# Side-chain recognition between a minibinder and a beta-hydroxyacyl-ACP dehydratase

The starting design was a helical minibinder of 92 residues, set against a beta-hydroxyacyl-ACP dehydratase from Planctomycetota.

Target sequence: MYFRLVDRFLELSDTQAVGIKNVTAAEEYLQDHFPGFPVLPGVFMVEALTQAARAVLEKRGHRRMVLGEVKALRYGSFVRPGETLRVEVSLDKAREDGTFVFKAQGTVVRGVGLAQAESPAETAVSGRLILRPLRA

Starting binder: SDSEAEIDRMIAEIRAAEPNLTPEQERNLREIFRKQFEARERARESGRPAEFPFTREEHQRALPLSKLLINAFLREGRSLRALFLFQFFPLN

The predicted pose of the binder on its target:
């Protein structure tokens, strides 16, 4: 039941990640969400941001990190088949208790061939993610 | 019915994770879950994929509940996929 929601990283360092998820009509979860209005679920957008943040933390030598909290969560434009979710996360703070705060944004890019945007990017999701060590 | 029993269990889980859940928030969640279950049941009976059961206005009103539910489930150590698969898909 694991969905990989970052198809490719465009940038990945120990402080930042930029990645993309190409949304297609063949995605299993879109068959029930919704035939007349297929959209990428908002919780999957948050999961995509989380996977990007975990990749940053893995480069820092931190494994087994999970999302512990989301703050300032906002949703915007829908992401539909044929569109791409572009995720960007940057490390804002490493706390003494072992948690990490990320500034996170997902934008929707429309058009075939996402090497160049066809229109101004629209915010699909934004917020802050607090990642913590997995607990026993 | 079976769906109401499942909704009761889901609400109990949410209340355990979010003790400050208000009666209004609970009523809104129950309505959201009923619409989800009804859409899924129609799809199962017809053999067709589920339809999006909410107006744009209803969806917008549900968005603040999405943050609350995400954080409640994260405090319980549950994955966001569990949230989508079982309970909260209209809270995009």
């Amino acid at each position: 039941m694991y969905f990989r929601l970052v198809d490719r990283f465009l940038e990945l360092s120990d402080t930042q990640a930029v990645g993309i998820k190409n949304v297609t009509a063949a995605e299993e979860y879109l068959q029930d969400h919704f035939p007349g209005f297929p959209v990428l679920p908002g919780v999957f957008m948050v999961e995509a941001l989380t996977q990007a943040a975990r990749a940053v933390l893995e480069k820092r030598g931190h494994r087994r990190m999970v999302l512990g909290e989301v703050k300032a969560l906002r949703y915007g434009s829908f992401v539909r088949p044929g569109e791409t979710l572009r995720v960007e996360v940057s490390l804002d703070k490493a706390r003494e208790d072992g948690t990490f705060v990320f500034k996170a944004q997902g934008t929707v890019v429309r058009g075939v061939g996402l090497a160049q945007a066809e229109s101004p990017a629209e915010t699909a999701v934004s917020g802050r993610l607090i990642l913590r060590p997995l607990r026993a | 019915s079976d769906s109401e029993a499942e909704i009761d269990r889901m609400i109990a889980e949410i209340r355990a994770a979010e003790p400050n859940l208000t009666p209004e928030q609970e009523r809104n969640l129950r309505e959201i879950f009923r619409k989800q279950f009804e859409a899924r049941e129609r799809a199962r009976e017809s053999g067709r994929p589920a339809e999006f059961p909410f107006t744009r206005e209803e969806h917008q009103r549900a968005l603040p509940l999405s943050k609350l539910l995400i954080n409640a489930f994260l405090r319980e150590g549950r994955s966001l996929r569990a949230l989508f698969l079982f309970q909260f898909f209209p809270l995009n």

All structures here were modeled, and every effect on binding is a prediction rather than a measurement.

The binder's third helix lay along the target strand L67–K71 and the loop after it, presenting L63, S66, K67, I70, N71 and L74. From the fourth helix, L80 met target V46 and E47, R81 reached the target's amino terminus, and F84 nestled among target Y29, H33, P41, V43 and F44. Binder loops added contacts around target F34, F37 and G42.

## K67W/I70L

Predicted binding was weaker with K67W/I70L. In the starting design, these third-helix positions touched target L73, V43 and V70. The variant could not be placed reliably, leaving no new contacts to explain the decline.

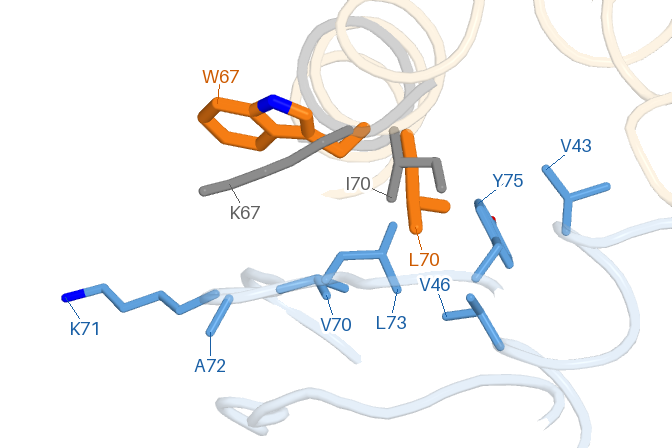
K67W/I70L laid onto the earlier pose, with old side chains gray, new ones orange, and target residues, including V43, V70 and L73, blue. These views use one predicted model apiece and draw its polar contacts as dashes; the description keeps to bonds found in a majority of the models.

## F52Y/F89I

The loop substitutions F52Y/F89I left predicted binding about the same. Binder Y52 kept target F37 and added F78, while the smaller I89 kept target F34 but lost H33. Gains and losses may have canceled, and neither substitution was retained.

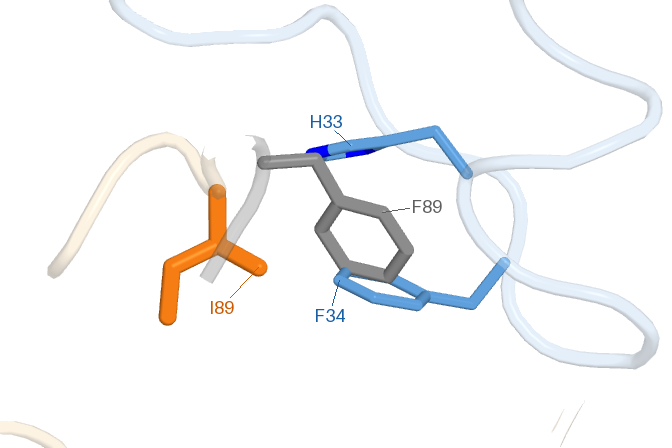
F89I near target H33 and F34, with the old binder laid onto the new pose.

## E51V/F89S

E51V/F89S was computed to be roughly neutral. Binder loop position 51 had no stable target partner before or after, and serine gave up the contacts of F89 with target H33 and F34. That ring appeared dispensable, perhaps because binder F88 took over at H33.

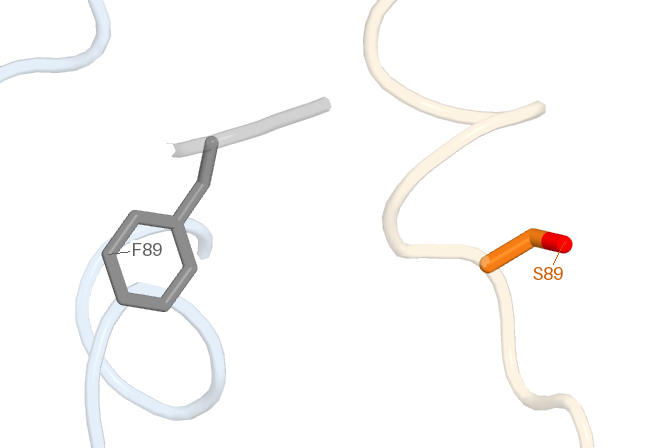
F89S, with the old binder laid onto the new pose and no target residue close enough to draw.

## S66H/K67E

S66H/K67E was expected to enhance affinity greatly, and the variant became the running best. On the third helix, H66 preserved serine's hydrogen bond to target Y75 and also rested against that residue. Binder E67 stayed beside target L73 and gained a hydrogen bond to its backbone. A carboxylate can accept a bond from a backbone NH, which lysine cannot, and histidine offers more surface than serine. Either change, or both, could account for the gain.

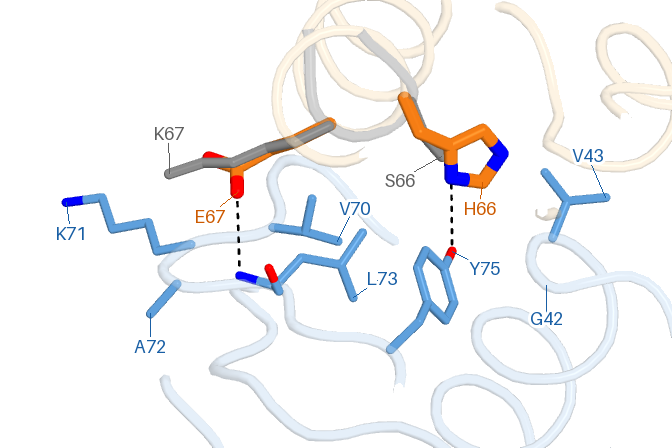
S66H/K67E beside target A72, L73 and Y75.

## A50Y/L83M

The predicted effect of A50Y/L83M was strongly positive, and both substitutions joined the running best. Binder loop residue 50 kept its backbone hydrogen bond to target P35, while its new ring met F34 and F37. In the fourth helix, M83 lost leucine's contact with target V43. Aromatic packing is the more evident explanation, although the tyrosine was not tested alone.

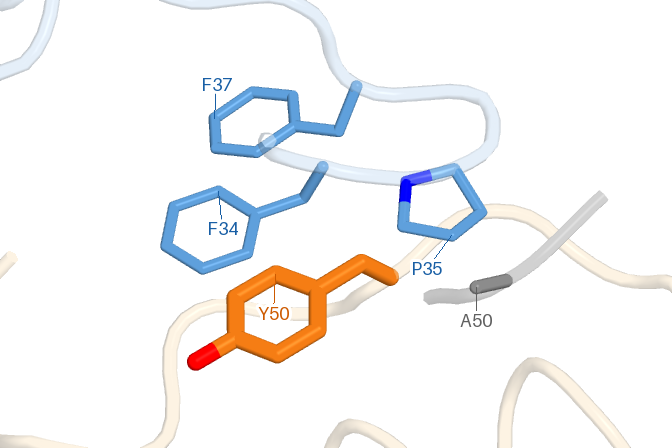
A50Y with target F34, P35 and F37.

## Q60D/E67D

Q60D/E67D made little difference to predicted affinity. On the third helix, D60 formed a salt bridge with target R74, which glutamine had only grazed. Binder D67 held the backbone hydrogen bonds that E67 now made to target A72 and L73, but lost its contacts with target V70 and K71. The running best stood.

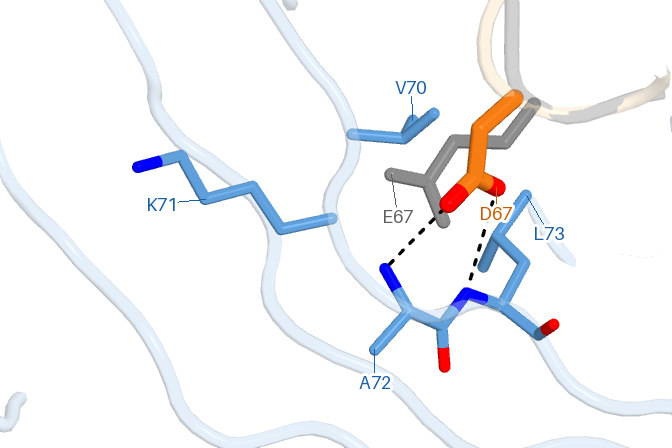
E67D alongside target V70, K71, A72 and L73.

## Q60R/F84E

With Q60R/F84E, predicted binding was essentially unchanged. Neither new side chain held a target contact, so the cluster around binder F84, including target Y29, H33 and F44, lost its partner. The binder shifted, bringing its Q36 against target F34 and its R44 into a salt bridge with target D32, which may have compensated.

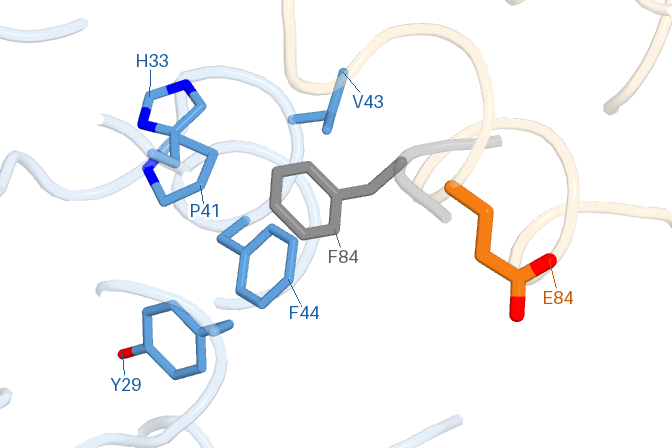
F84E with target Y29, H33, P41, V43 and F44.

## L63N/R81K

The computed effect of L63N/R81K was neutral. On the third helix, N63 exchanged packing against target Y75 for a hydrogen bond to its backbone. On the fourth, K81 stayed near target M1 and F3 without arginine's hydrogen bond. The pair was tolerated but not carried forward.

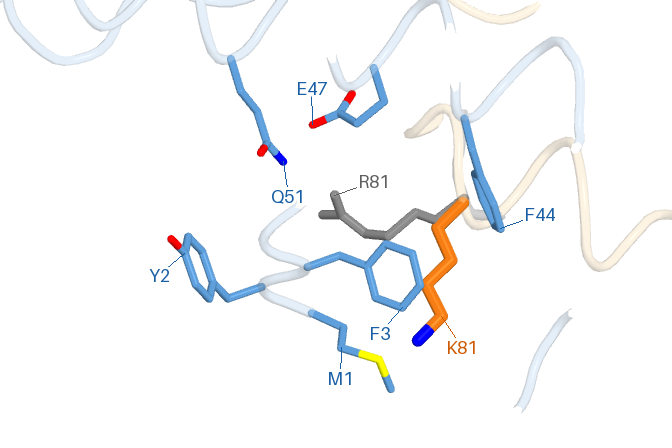
R81K near target M1, Y2, F3 and F44.

## N71Y/L80V

N71Y/L80V was computed to be highly unfavorable. Binder N71 had hydrogen-bonded to the backbone of target V70, and L80 had leaned against target V46 and E47. Tyrosine may have been too bulky or valine too short, but no dependable pose emerged to show which.

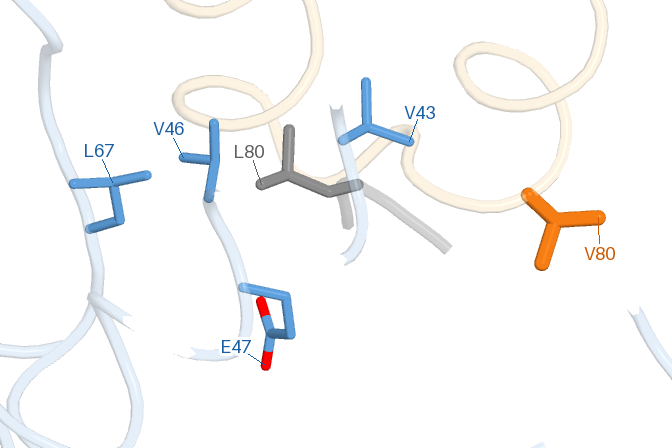
L80V laid onto the earlier pose, near target V43, V46, E47 and L67.

## N71D/L80K

Predicted binding was far weaker for N71D/L80K, again without a trustworthy pose. Aspartate lacks the amide with which asparagine can donate a hydrogen bond, and lysine would bring charge beside nonpolar target V46. Either could have been responsible.

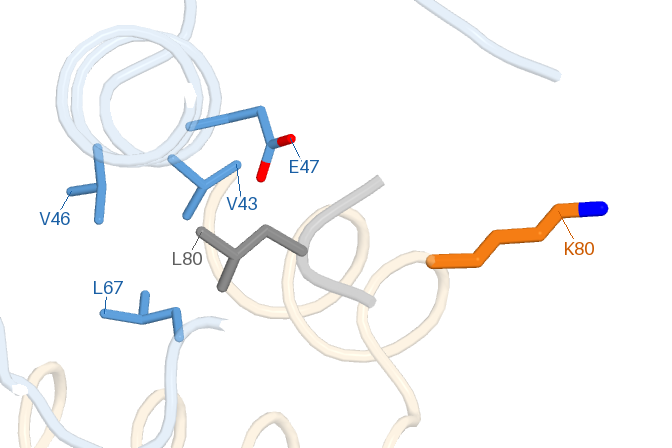
L80K laid onto the earlier pose, beside target V43, V46, E47 and L67.

## F89K/N92E

F89K/N92E was expected to reduce affinity sharply. In the binder's tail, K89 traded contact with target V43 for a salt bridge to E28, and E92 lost asparagine's faint contacts around target G42. The pose moved, and binder Y50 lost its hold on target F34 and P35, a cost that plausibly outweighed the new ion pair.

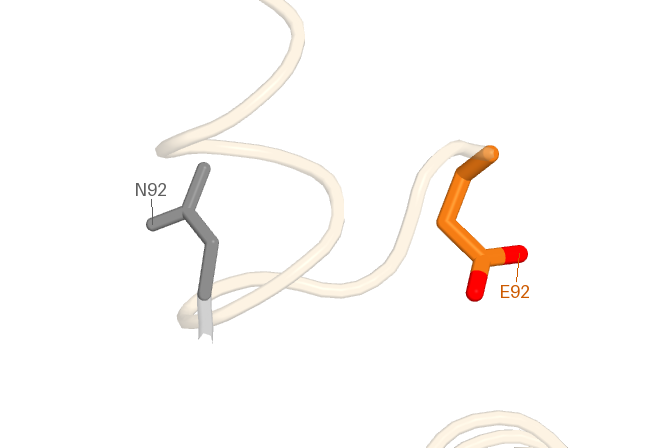
N92E, with the old binder laid onto the new pose and no target residue within drawing range.

## Y50A/F84E

Y50A/F84E had a negative predicted effect. In a shifted pose, binder A50 only brushed target P35–F37, and E84 again lost the phenylalanine's contacts. Since F84E had been tolerated alongside Q60R, the missing tyrosine was the likelier cause, though the comparison did not isolate it.

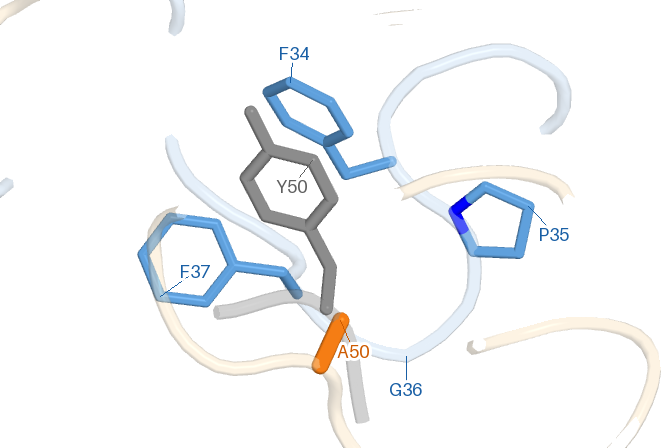
Y50A beside target F34, P35, G36 and F37.

## E67R/R75K

For E67R/R75K, predicted binding was much weaker. Binder R67 still bonded to the backbone of target L73 but lost the bond to A72 and the contacts with target V70 and K71. Binder position 75, farther along the helix, stayed peripheral. The result suggested that this stretch of backbone prefers an acidic partner.

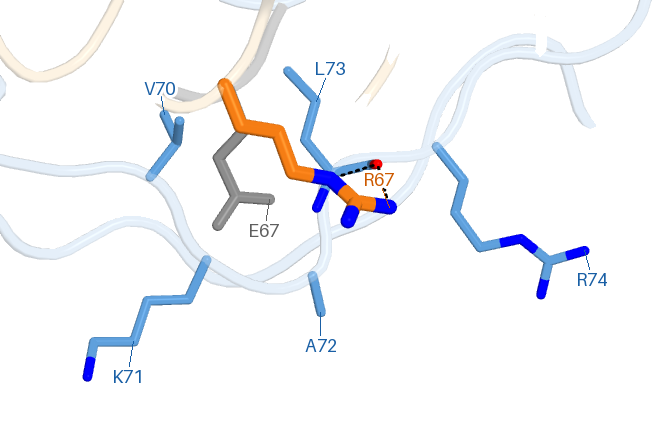
E67R along target V70 through R74.

## E67D/I70V

E67D/I70V was expected to leave affinity about level. Aspartate again preserved both hydrogen bonds to the backbone of target A72 and L73, and the binder's new valine still reached target V70. Shortening these helix residues seemed acceptable when their chemistry was conserved.

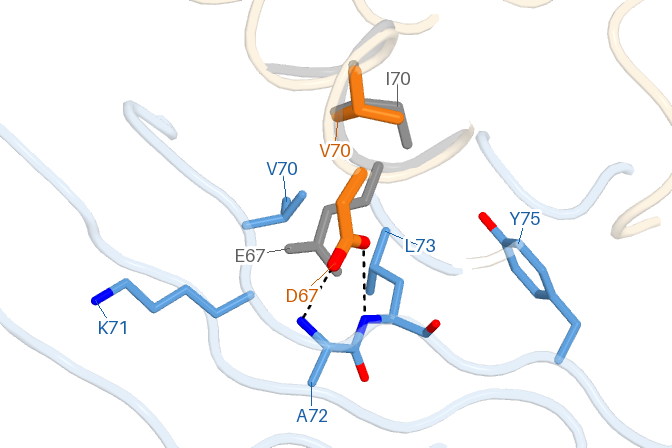
E67D/I70V with target V70, A72, L73 and Y75.

## P49H/N92W

P49H/N92W was computed to be unfavorable. Binder loop residue H49 kept proline's contact with target G36. At the tail, W92 replaced glancing contacts with a backbone hydrogen bond to target G42 and packing against G42, Y75 and F78. Binder H59 lost target Y75, but the contacts did not clearly explain the outcome.

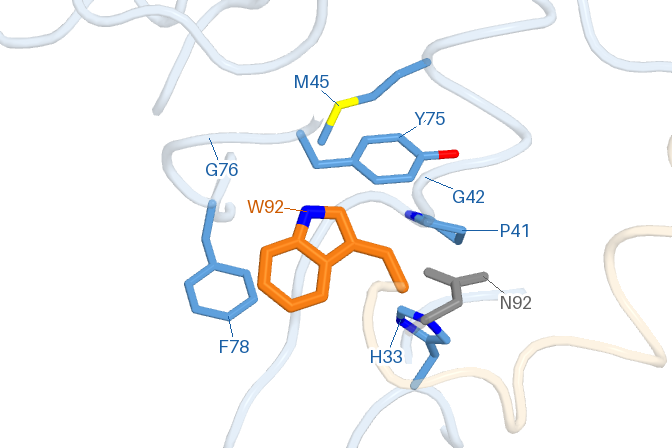
N92W among target H33, P41, G42, Y75 and F78.

## Y50D/L74Y

The predicted effect of Y50D/L74Y was strongly negative. Binder D50 merely skimmed the target loop that tyrosine had engaged. Binder Y74 gained a hydrogen bond to target E47 but kept only L67 of leucine's partners, target L67–E69, and the pose shifted. Lost aromatic packing and added bulk at the strand could both have contributed.

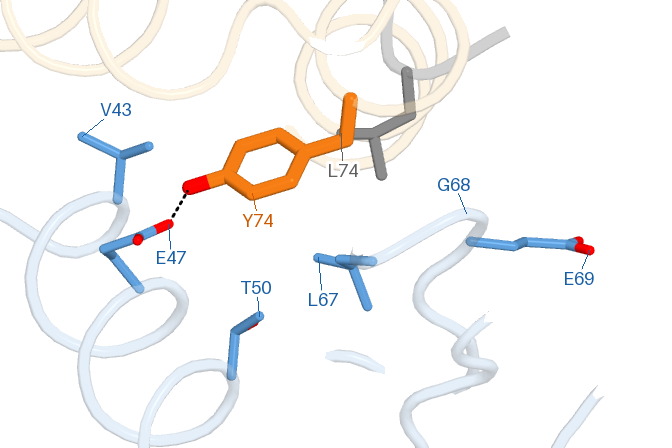
L74Y near target E47, L67, G68 and E69.

## E67D/L80Y

E67D/L80Y was expected to reduce affinity substantially. Binder D67 retained only the bond to target A72, while Y80 left target V46 and E47 and hardly reached M1 and Y2. Because E67D had been tolerated twice, a poor fit of tyrosine in the leucine's site was the more probable cause.

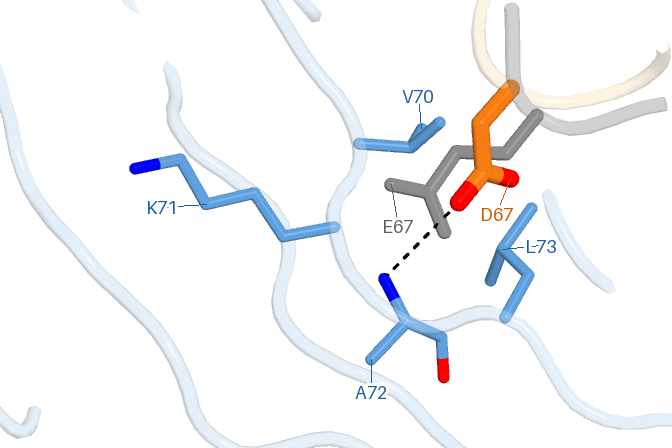
E67D next to target V70, K71, A72 and L73.

## H59I/L74S

H59I/L74S gave far weaker predicted binding. On the third helix, I59 lost histidine's contact with target Y75. Binder S74 kept target G68 and made a backbone hydrogen bond to R132, but no longer reached target L67 or E69. Thinner packing toward either end of the helix may explain the loss.

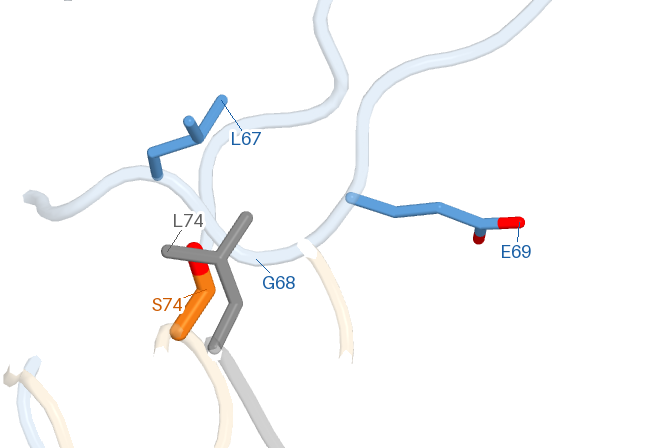
L74S against target L67, G68 and E69.

## The final design

The best design overall carried A50Y/S66H/K67E/L83M. Its interface was modeled with confidence, and its predicted binding was far stronger than that of the starting design.

Final binder: SDSEAEIDRMIAEIRAAEPNLTPEQERNLREIFRKQFEARERARESGRPYEFPFTREEHQRALPLHELLINAFLREGRSLRAMFLFQFFPLN

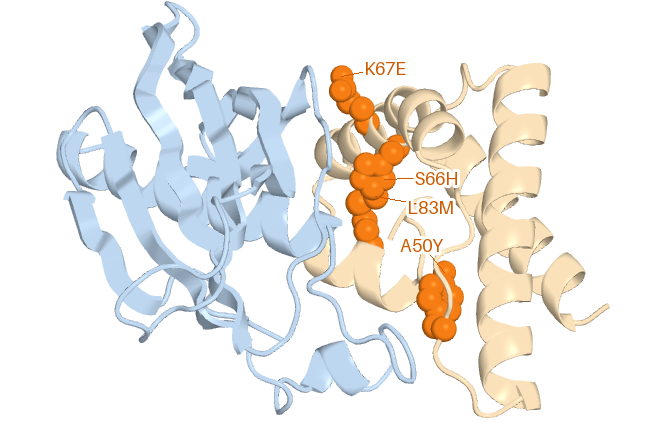
The final complex, with the target pale blue, the binder pale orange and the side chains of A50Y/S66H/K67E/L83M as orange spheres.

## What this target wants from a binder

The predictions favored a helix that hydrogen-bonds to the target's backbone, with an acidic residue at binder position 67 facing target A72 and L73, and asparagine at 71 facing target V70. They also favored rings at two flanking sites: histidines at binder 59 and 66 against target Y75, and tyrosine at 50 against target F34 and F37. Leucine suited binder 74, over target L67–E69, and binder 80, beside target V46. Because substitutions came in pairs, each assignment remains an inference.

The predictions disfavored variants that put a basic residue at binder 67, removed the ring at 50, or replaced N71, L74, L80 or N92. Binder positions 60, 63 and 81 were more forgiving, as was 84 in one shifted pose. An added salt bridge or a larger ring did not reliably strengthen predicted binding.